The target was the glycine cleavage system H protein from Protostomia.

Target sequence: MLQFRVLSRLSSFYQTAPFTDISSTPTLLFVDVRYSNRHEWVKVERNICTVGLSEYASKQLGDVVYIELPQIDAKLHKDDEVGVVESVKAATELYSPVGGTVKHINTKVVDKPSLLNKSPQDDGWLFKLELSSPEEVDSLMTASEYKDFLDSDEC

Starting nanobody, numbered sequentially along the chain: QVQLQESGGGLVQAGGSLRLSCAASGTTFKRRQVGWYRQAPGKERELVAGINGDGEILYADSVKSRFTISRDNAKNTVYLQMNSLKPEDTAVYYCAAAILSEGYIEYWGQGTQVTVSS

A model of the two together, with the target as the first chain:
Amino acid sequence: MLQFRVLSRLSSFYQTAPFTDISSTPTLLFVDVRYSNRHEWVKVERNICTVGLSEYASKQLGDVVYIELPQIDAKLHKDDEVGVVESVKAATELYSPVGGTVKHINTKVVDKPSLLNKSPQDDGWLFKLELSSPEEVDSLMTASEYKDFLDSDEC
Amino acid sequence: QVQLQESGGGLVQAGGSLRLSCAASGTTFKRRQVGWYRQAPGKERELVAGINGDGEILYADSVKSRFTISRDNAKNTVYLQMNSLKPEDTAVYYCAAAILSEGYIEYWGQGTQVTVSS
């Protein structure tokens, strides 16, 4: 984790980082949720990204009956097709909104796909990634931008 | 290459007001969580106020109702309006911006001194 700190000390002789005392360094105030234009949500804590489908997407799908998730340890790229979600009305591809390595999948939602309908933004999460490029999350919409997107003709 | 530059600090009498500015270059504040922090001599750095990409705002209890954080995305600048200043508000004030996805503060400014005299 901190190999670069030793090298960074050498490169920053004139700038000790007096704010790097971990016990006194404040952490971020807000849990940040981001959205893609395909209606995936992304919630990030440290380098771990949780991915799911928005309430809007769940409603558009209708009653979900089958979910296929990526394999643990799979290496994904942004916008890769990674699985399938099937409802009584339709089948659609599941994409990853960001790149990373799959660390967890939600076996509960595979066992009971209706959990995606009942709790899309919480217990109905789909998979978790260790992010490869955190900056990809910065390209996703905030919740406010996503609300505007849903009100637009482009949704 | 990213720089956060605070301005607006100085000496002010108790009851007075100051407005701090934090201008960013090399990055944008638009979607970032940004905070104002302060550190008095001999004390730990503490959060004063924070704002996220959606405009949600938090304040430390000690400054609530007296301080106002705001963001102007067109100027890529975050402000801290400080009213009804007290001597205990004396500190170096820092602007900080987080990596949106990780919850860690990635960038810190160099700080601006605020001194409130009685």
């Amino acid at each position: 984790m901190l190999q670069f700190r030793v090298l960074s000390r050498l490169s920053s002789f004139y700038q000790t980082a007096p704010f790097t005392d971990i016990s006194s360094t404040p952490t971020l105030l807000f849990v940040d949720v981001r959205y893609s234009n395909r209606h995936e949500w992304v919630k990030v804590e440290r380098n771990i990204c949780t991915v799911g489908l928005s309430e809007y997407a769940s409603k558009q799908l209708g009653d979900v009956v089958y979910i296929e998730l990526p394999q643990i340890d799979a290496k994904l790229h942004k916008d890769d097709e990674v699985g399938v979600v099937e409802s009584v009305k339709a089948a659609t591809e599941l994409y990853s909104p960001v790149g990373g390595t799959v660390k967890h999948i939600n076996t509960k939602v595979v066992d009971k796909p209706s959990l995606l309908n009942k709790s899309p933004q919480d217990d109905g999460w789909l998979f978790k990634l260790e992010l490869s490029s955190p900056e990809e999350v910065d390209s996703l919409m905030t919740a406010s931008e996503y609300k505007d997107f849903l009100d637009s003709d482009e949704c | 290459q990213v720089q956060l530059q605070e301005s607006g600090g100085g000496l002010v009498q108790a009851g007075g007001s100051l407005r701090l500015s934090c201008a960013a270059s090399g990055t944008t504040f638009k979607r970032r969580q940004v905070g104002w922090y302060r550190q008095a001599p001999g004390k730990e750095r503490e959060l004063v106020a924070g704002i996220n990409g959606d405009g949600e705002i938090l304040y430390a209890d000690s400054v609530k109702s007296r301080f106002t954080i705001s963001r102007d995305n067109a100027k890529n600048t975050v402000y801290l309006q400080m009213n009804s200043l007290k001597p205990e508000d004396t500190a170096v004030y820092y602007c900080a911006a987080a990596i949106l996805s990780e919850g860690y503060i990635e960038y810190w400014g160099q700080g601006t001194q605020v001194t409130v005299s009685s």

All structures and outcomes were computed predictions, and nothing was measured in a laboratory.

## Candidate 1

Gln33 to Pro (CDR1) with Glu102 to Arg and Gly103 to Arg (CDR3) was compared with the baseline, initially the starting design, and predicted binding favored the baseline. Gln33 had lain against target Leu28 and Phe30 and hydrogen-bonded to the Phe30 backbone, which a proline side chain cannot do. Glu102 had only grazed target Arg46 and Pro134, and Gly103 target Thr27 and Leu28. The variant could not be placed reliably, leaving each substitution's share unknown.

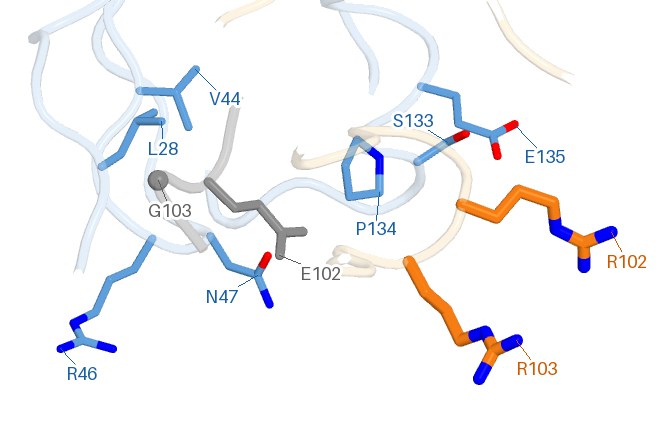
Glu102 to Arg and Gly103 to Arg are overlaid on the earlier pose near target Leu28, Arg46 and Pro134, with old side chains gray, new ones orange and target residues blue. Each close-up shows one of several predicted models, with close polar atoms joined by dashes; the text goes by what most predictions agree on, which may be fewer bonds.

## Candidate 2

Adding Asp54 to Ser (CDR2) with Ala98 to Arg and Ser101 to Ile (CDR3) was predicted to weaken binding. Asp54 had hydrogen-bonded to target Thr142 and the backbone of Ala143 and Ser144, at the start of a helix, where a negative charge is often favorable. The other two residues had made only marginal contact. No dependable pose emerged to show which substitution mattered.

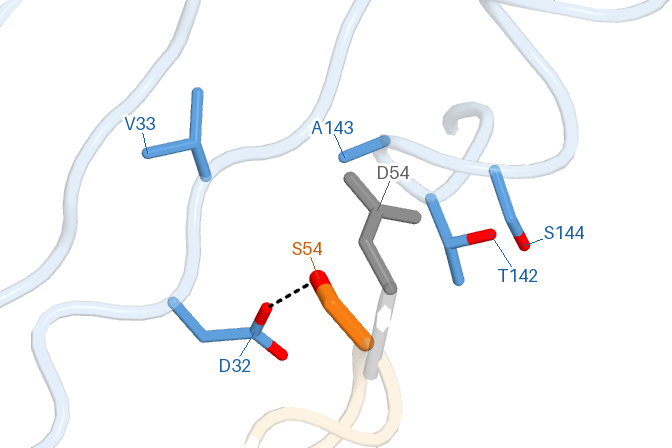
Asp54 to Ser is shown with target Thr142, Ala143 and Ser144.

## Candidate 3

In the model, Gln33 to Ser, Ile57 to Thr (CDR2) and Ser101 to Gly appeared to leave the binder worse at binding. Of the three original residues, only Gln33 had been firmly engaged. Serine may have been too short to reach target Leu28 and Phe30, although the complex was too uncertain to confirm this.

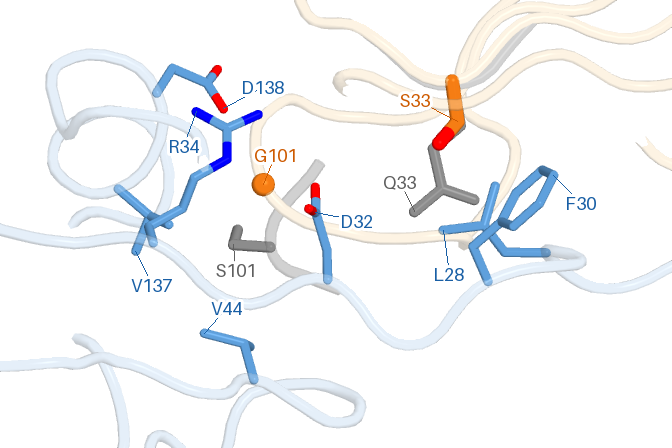
Gln33 to Ser and Ser101 to Gly are overlaid on the earlier pose near target Leu28, Phe30 and Val44.

## Candidate 4

The Asn52 to Asp mutant (CDR2) was expected to bind less avidly than the baseline. Asn52 had rested against target Phe30, and the substitution kept its shape while adding a charge. The variant had no reliable pose, and the contacts did not explain why so small a change was costly in this background.

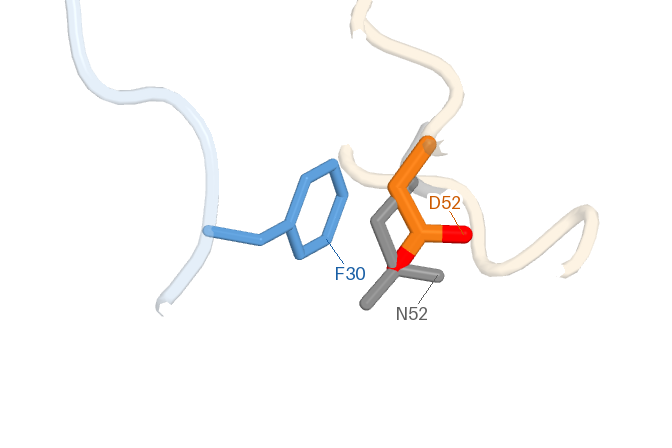
Asn52 to Asp is shown beside target Phe30.

## Candidate 5

Carrying Arg31 to Ile (CDR1), Gln33 to Pro and Gly103 to Arg, the binder formed a weaker modelled interaction than the baseline. Arg31 had made a salt bridge with target Glu145, contacted Thr142 and hydrogen-bonded to the backbone of Asp138 and Ser139. It also shared a backbone hydrogen bond with target Arg34, despite their like charges. Isoleucine offers neither charge nor side-chain donors, but Gln33 was removed too, and the binder's position was unresolved.

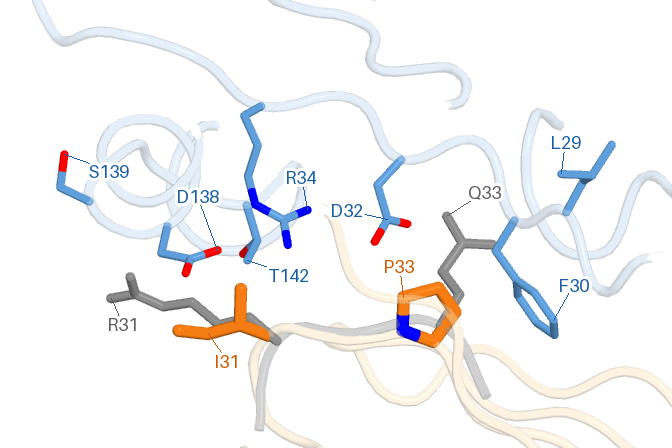
Arg31 to Ile and Gln33 to Pro are shown with target Phe30, Arg34, Asp138 and Thr142.

## Candidate 6

For Arg31 to Ile, Val34 to Ala (CDR1) and Gly103 to Tyr, the computed result was a loss of binding relative to the baseline. No credible pose was obtained, although Gln33 was retained this time. Removal of the Arg31 polar network was a plausible cause. Binder Val34 had no steady target contact, but shrinking it could have disturbed the nanobody's fold.

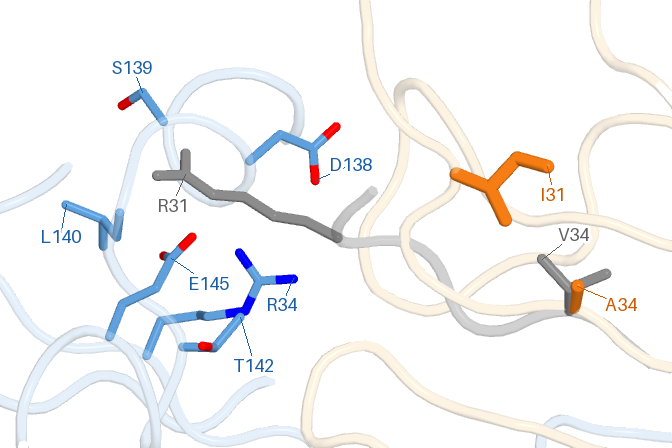
Arg31 to Ile and Val34 to Ala are overlaid on the earlier pose near target Arg34, Asp138 and Glu145.

## Candidate 7

With Arg31 to Thr, Asp54 to Gly and Tyr104 to Leu (CDR3) set against the baseline, the predicted advantage in binding lay with the baseline. The substitutions removed both side chains that had bonded around target Thr142, along with the ring that had lain against target Arg46. The resulting arrangement was uncertain, and the effects could not be separated.

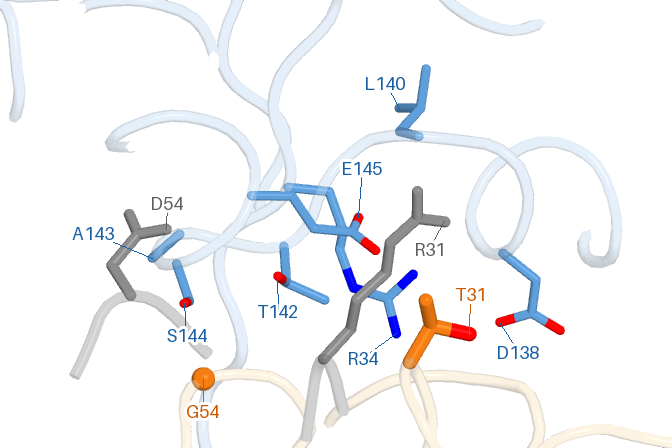
Arg31 to Thr and Asp54 to Gly are shown with target Thr142, Ala143, Ser144 and Glu145.

## Candidate 8

Introducing Arg31 to Lys, Gly50 to Lys (CDR2) and Tyr104 to Thr was expected to make binding weaker. Lysine kept the charge at position 31 but lacked arginine's broad, hydrogen-bonding guanidinium group. Gly50 had sat at the edge of target Leu29 and Phe30, where a long charged side chain might fit poorly. Without a trustworthy pose, both explanations remained tentative.

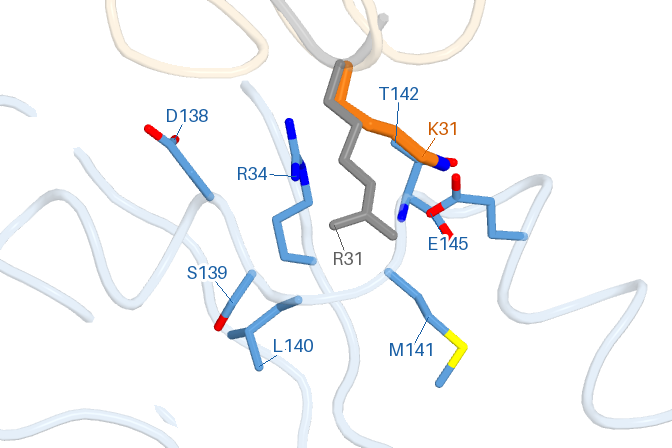
Arg31 to Lys is overlaid on the earlier pose near target Asp138, Ser139 and Glu145.

## Candidate 9

Glu102 to Tyr appeared, in the model, to leave the binder better at binding. Glutamate had merely brushed target Arg46 and Pro134, whereas tyrosine packed against Pro134, probably because aromatic rings stack well on proline. The pose shifted, so that binder Arg32 gained a salt bridge with target Asp138 and Gln33 hydrogen-bonded to target Asp32. Arg31 moved away from the like charge of target Arg34 but lost its bond to the Asp138 backbone. This candidate became the baseline.

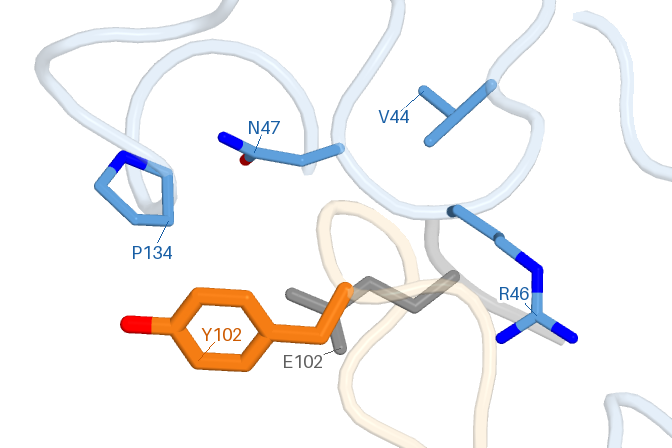
Glu102 to Tyr is shown with target Val44, Arg46, Asn47 and Pro134.

## Candidate 10

The mutant combining Asn52 to Asp with Tyr104 to Trp and Glu106 to Trp (CDR3) was predicted to bind far more avidly than the baseline. Tyr104 had by now only skimmed target Thr25 through Leu28, whereas Trp104 lay against Leu28 and Asp32 and hydrogen-bonded to the Val44 backbone. Glu106 had lacked a steady contact, but Trp106 covered target Thr25, Leu28 and Leu29. Asp52 stayed on target Phe30.

As the pose moved, Arg31 exchanged its backbone bonds with target Arg34 and Ser139 for ones with Asp138 and Leu140, again nearing the Arg34 charge, and Gln33 lost its bond to target Asp32. Burial of the leucines by the tryptophans was the likeliest source of the gain, since Asp52 alone had been unfavorable earlier. All three substitutions were carried forward.

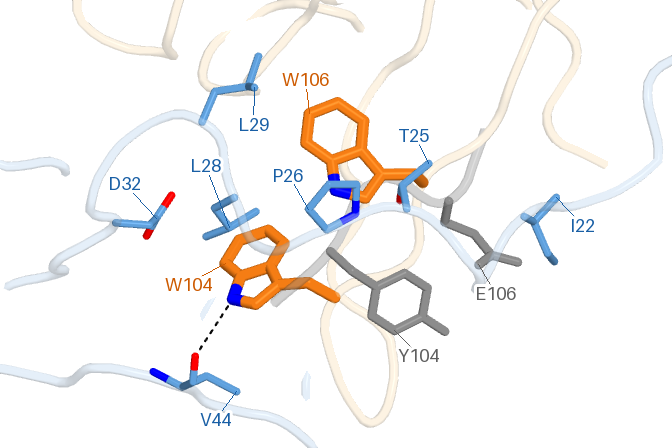
Tyr104 to Trp and Glu106 to Trp are shown with target Leu28, Leu29, Asp32 and Val44, with the old binder overlaid on the new pose.

## Candidate 11

With Asp52 to Glu, the binder's computed interaction with the target was weaker than the baseline's. Both residues contacted target Phe30, so the contacts offered no clear explanation. The longer side chain may have caused the accompanying shift in pose. Asp52 was retained.

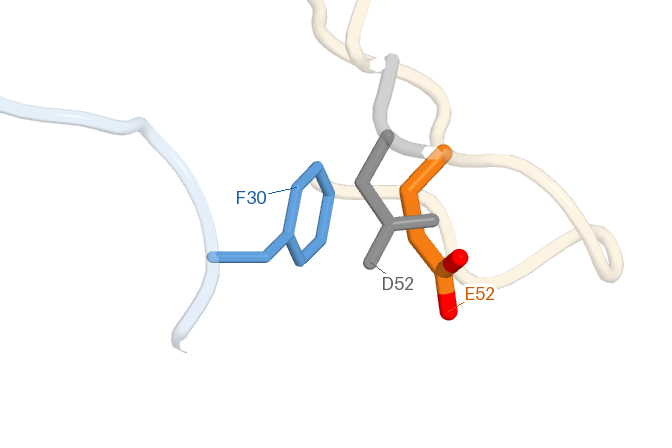
Asp52 to Glu is shown beside target Phe30.

## Candidate 12

For the Trp106 to Asn variant, the prediction was a large loss of binding relative to the baseline. A small polar amide replaced the indole that had covered target Thr25, Leu28 and Leu29, and the binder could no longer be positioned with confidence. This single substitution suggested that the baseline relied heavily on a large nonpolar surface here.

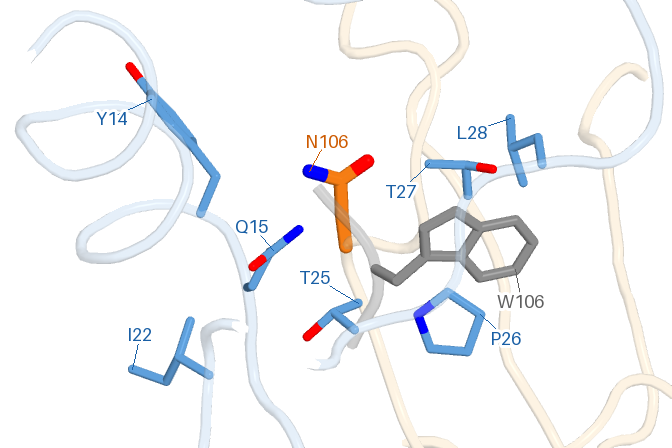
Trp106 to Asn is shown with target Ile22, Thr25, Pro26 and Leu28.

## Candidate 13

When Thr28 to Asp (CDR1), Gly53 to Ser (CDR2) and Tyr107 to Arg (CDR3) were compared with the baseline, predicted binding favored the variant. Ser53 met target Thr142, where glycine had made no steady contact. Position 28 stayed out of contact, and Arg107 gave up the tyrosine's faint contact with target Phe19 and Ile22.

In the shifted pose, binder Leu100 reached target Asp138 and Arg32 approached the like-charged target Arg34. Asp54 lost its hydrogen bond to target Thr142, Tyr102 lost one to the Ser132 backbone, and Trp106 left Thr25. These mixed changes did not single out a cause, and the triple variant became the baseline.

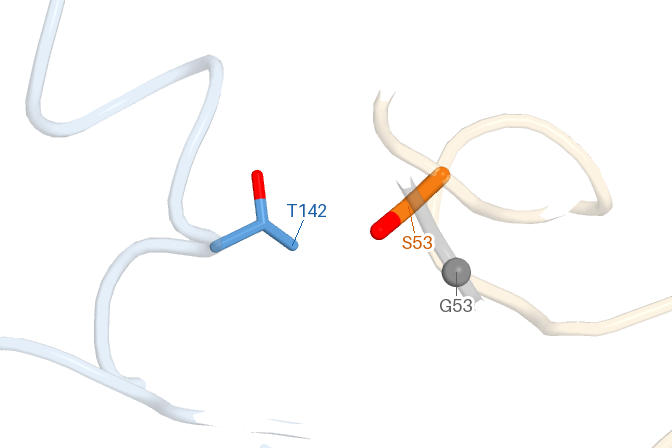
Gly53 to Ser is shown beside target Thr142.

## Candidate 14

Adding Gly50 to Tyr was predicted to make binding much weaker, and no reliable complex was obtained. Glycine had been only just in contact with target Leu29 and Phe30. Together with the earlier lysine variant, this suggested too little room for a large side chain, even an aromatic one.

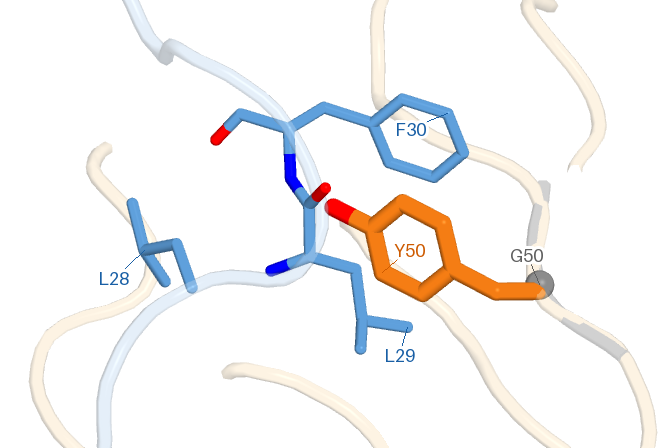
Gly50 to Tyr is overlaid on the earlier pose near target Leu28, Leu29 and Phe30.

## Candidate 15

In the model, Arg31 to Gln, Ile57 to Leu and Ser101 to Asn left the binder far worse at binding. Gln31 kept the hydrogen bond to the target Asp138 backbone and gained a backbone bond with target Arg34, but lost the Glu145 salt bridge and the contacts with Leu140 and Thr142. Positions 57 and 101 remained peripheral. The pose shifted, with Asp54 bonding to the target Ala143 backbone while Leu100 left Asp138 and Tyr102 left Ser132. Loss of the arginine was the most plausible cause, though it was never tested alone.

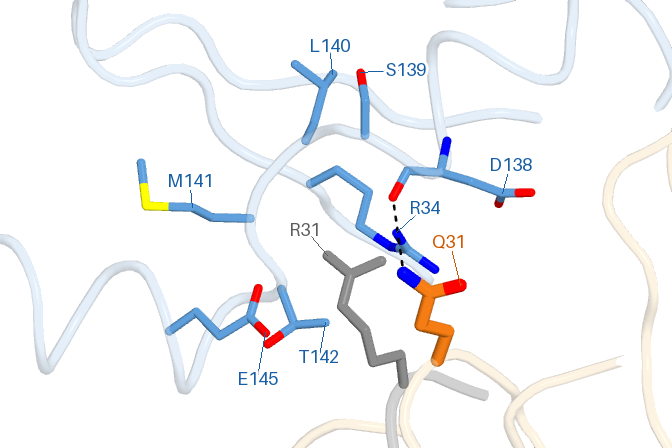
Arg31 to Gln is shown with target Arg34, Asp138, Leu140, Thr142 and Glu145.

## Candidate 16

The mutant with Asp54 to Leu, Ser101 to Ile and Gly103 to Glu was expected to bind about as well as the baseline. Leu54 replaced a hydrogen bond to the target Ser144 backbone with packing against Ala143 and Ser144. Glu103 contacted target Arg46 without a salt bridge, Ile101 stayed marginal, and Leu100 lost target Asp138 as the pose shifted. Small gains and losses may have cancelled, and the baseline was kept.

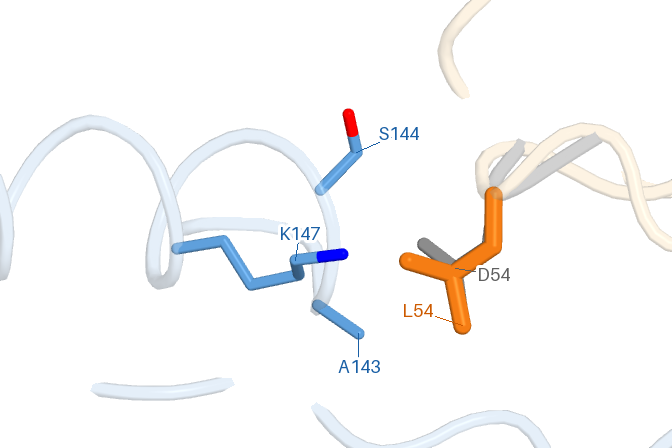
Asp54 to Leu is shown with target Ala143, Ser144 and Lys147, with the old binder overlaid on the new pose.

## Final design and target preferences

Candidate 13 was the best overall, with a confidently modelled interface and far better predicted binding than the starting design. It carried Thr28 to Asp, Asn52 to Asp, Gly53 to Ser, Glu102 to Tyr, Tyr104 to Trp, Glu106 to Trp and Tyr107 to Arg.

Final sequence: QVQLQESGGGLVQAGGSLRLSCAASGTDFKRRQVGWYRQAPGKERELVAGIDSDGEILYADSVKSRFTISRDNAKNTVYLQMNSLKPEDTAVYYCAAAILSYGWIWRWGQGTQVTVSS

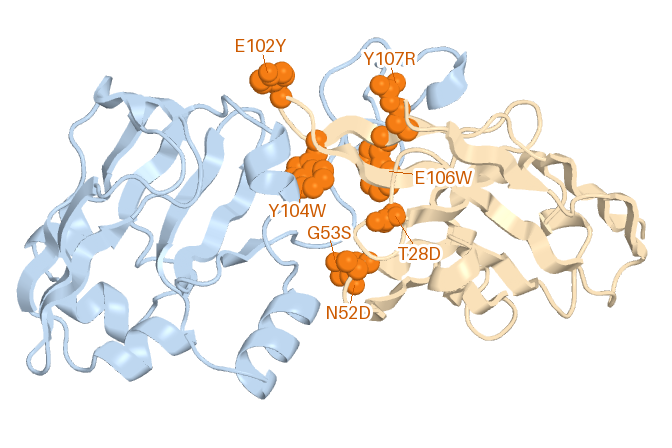
The final complex is shown with the target pale blue, the binder pale orange and side chains differing from the start as orange spheres.

The predictions favored large aromatic residues in CDR3: Tyr102 against target Pro134, Trp104 against Leu28, Asp32 and Val44, and Trp106 over Leu28 and Leu29. Single substitutions supported Tyr102 and Trp106 most directly. Binder Leu100 added nonpolar contact with target Val44, Pro134 and Val137. In CDR1, the favored designs kept Arg31 and Arg32 paired with target Glu145 and Asp138, respectively, and Gln33 bonded to the target backbone around Phe30.

In CDR2, the predictions favored glycine at position 50 and aspartate over glutamate at 52, while position 54 tolerated leucine in one combination. They argued against a bulky side chain at 50, a small polar one at 106, and replacement of Arg31 or Gln33, although those two were only ever changed alongside other residues.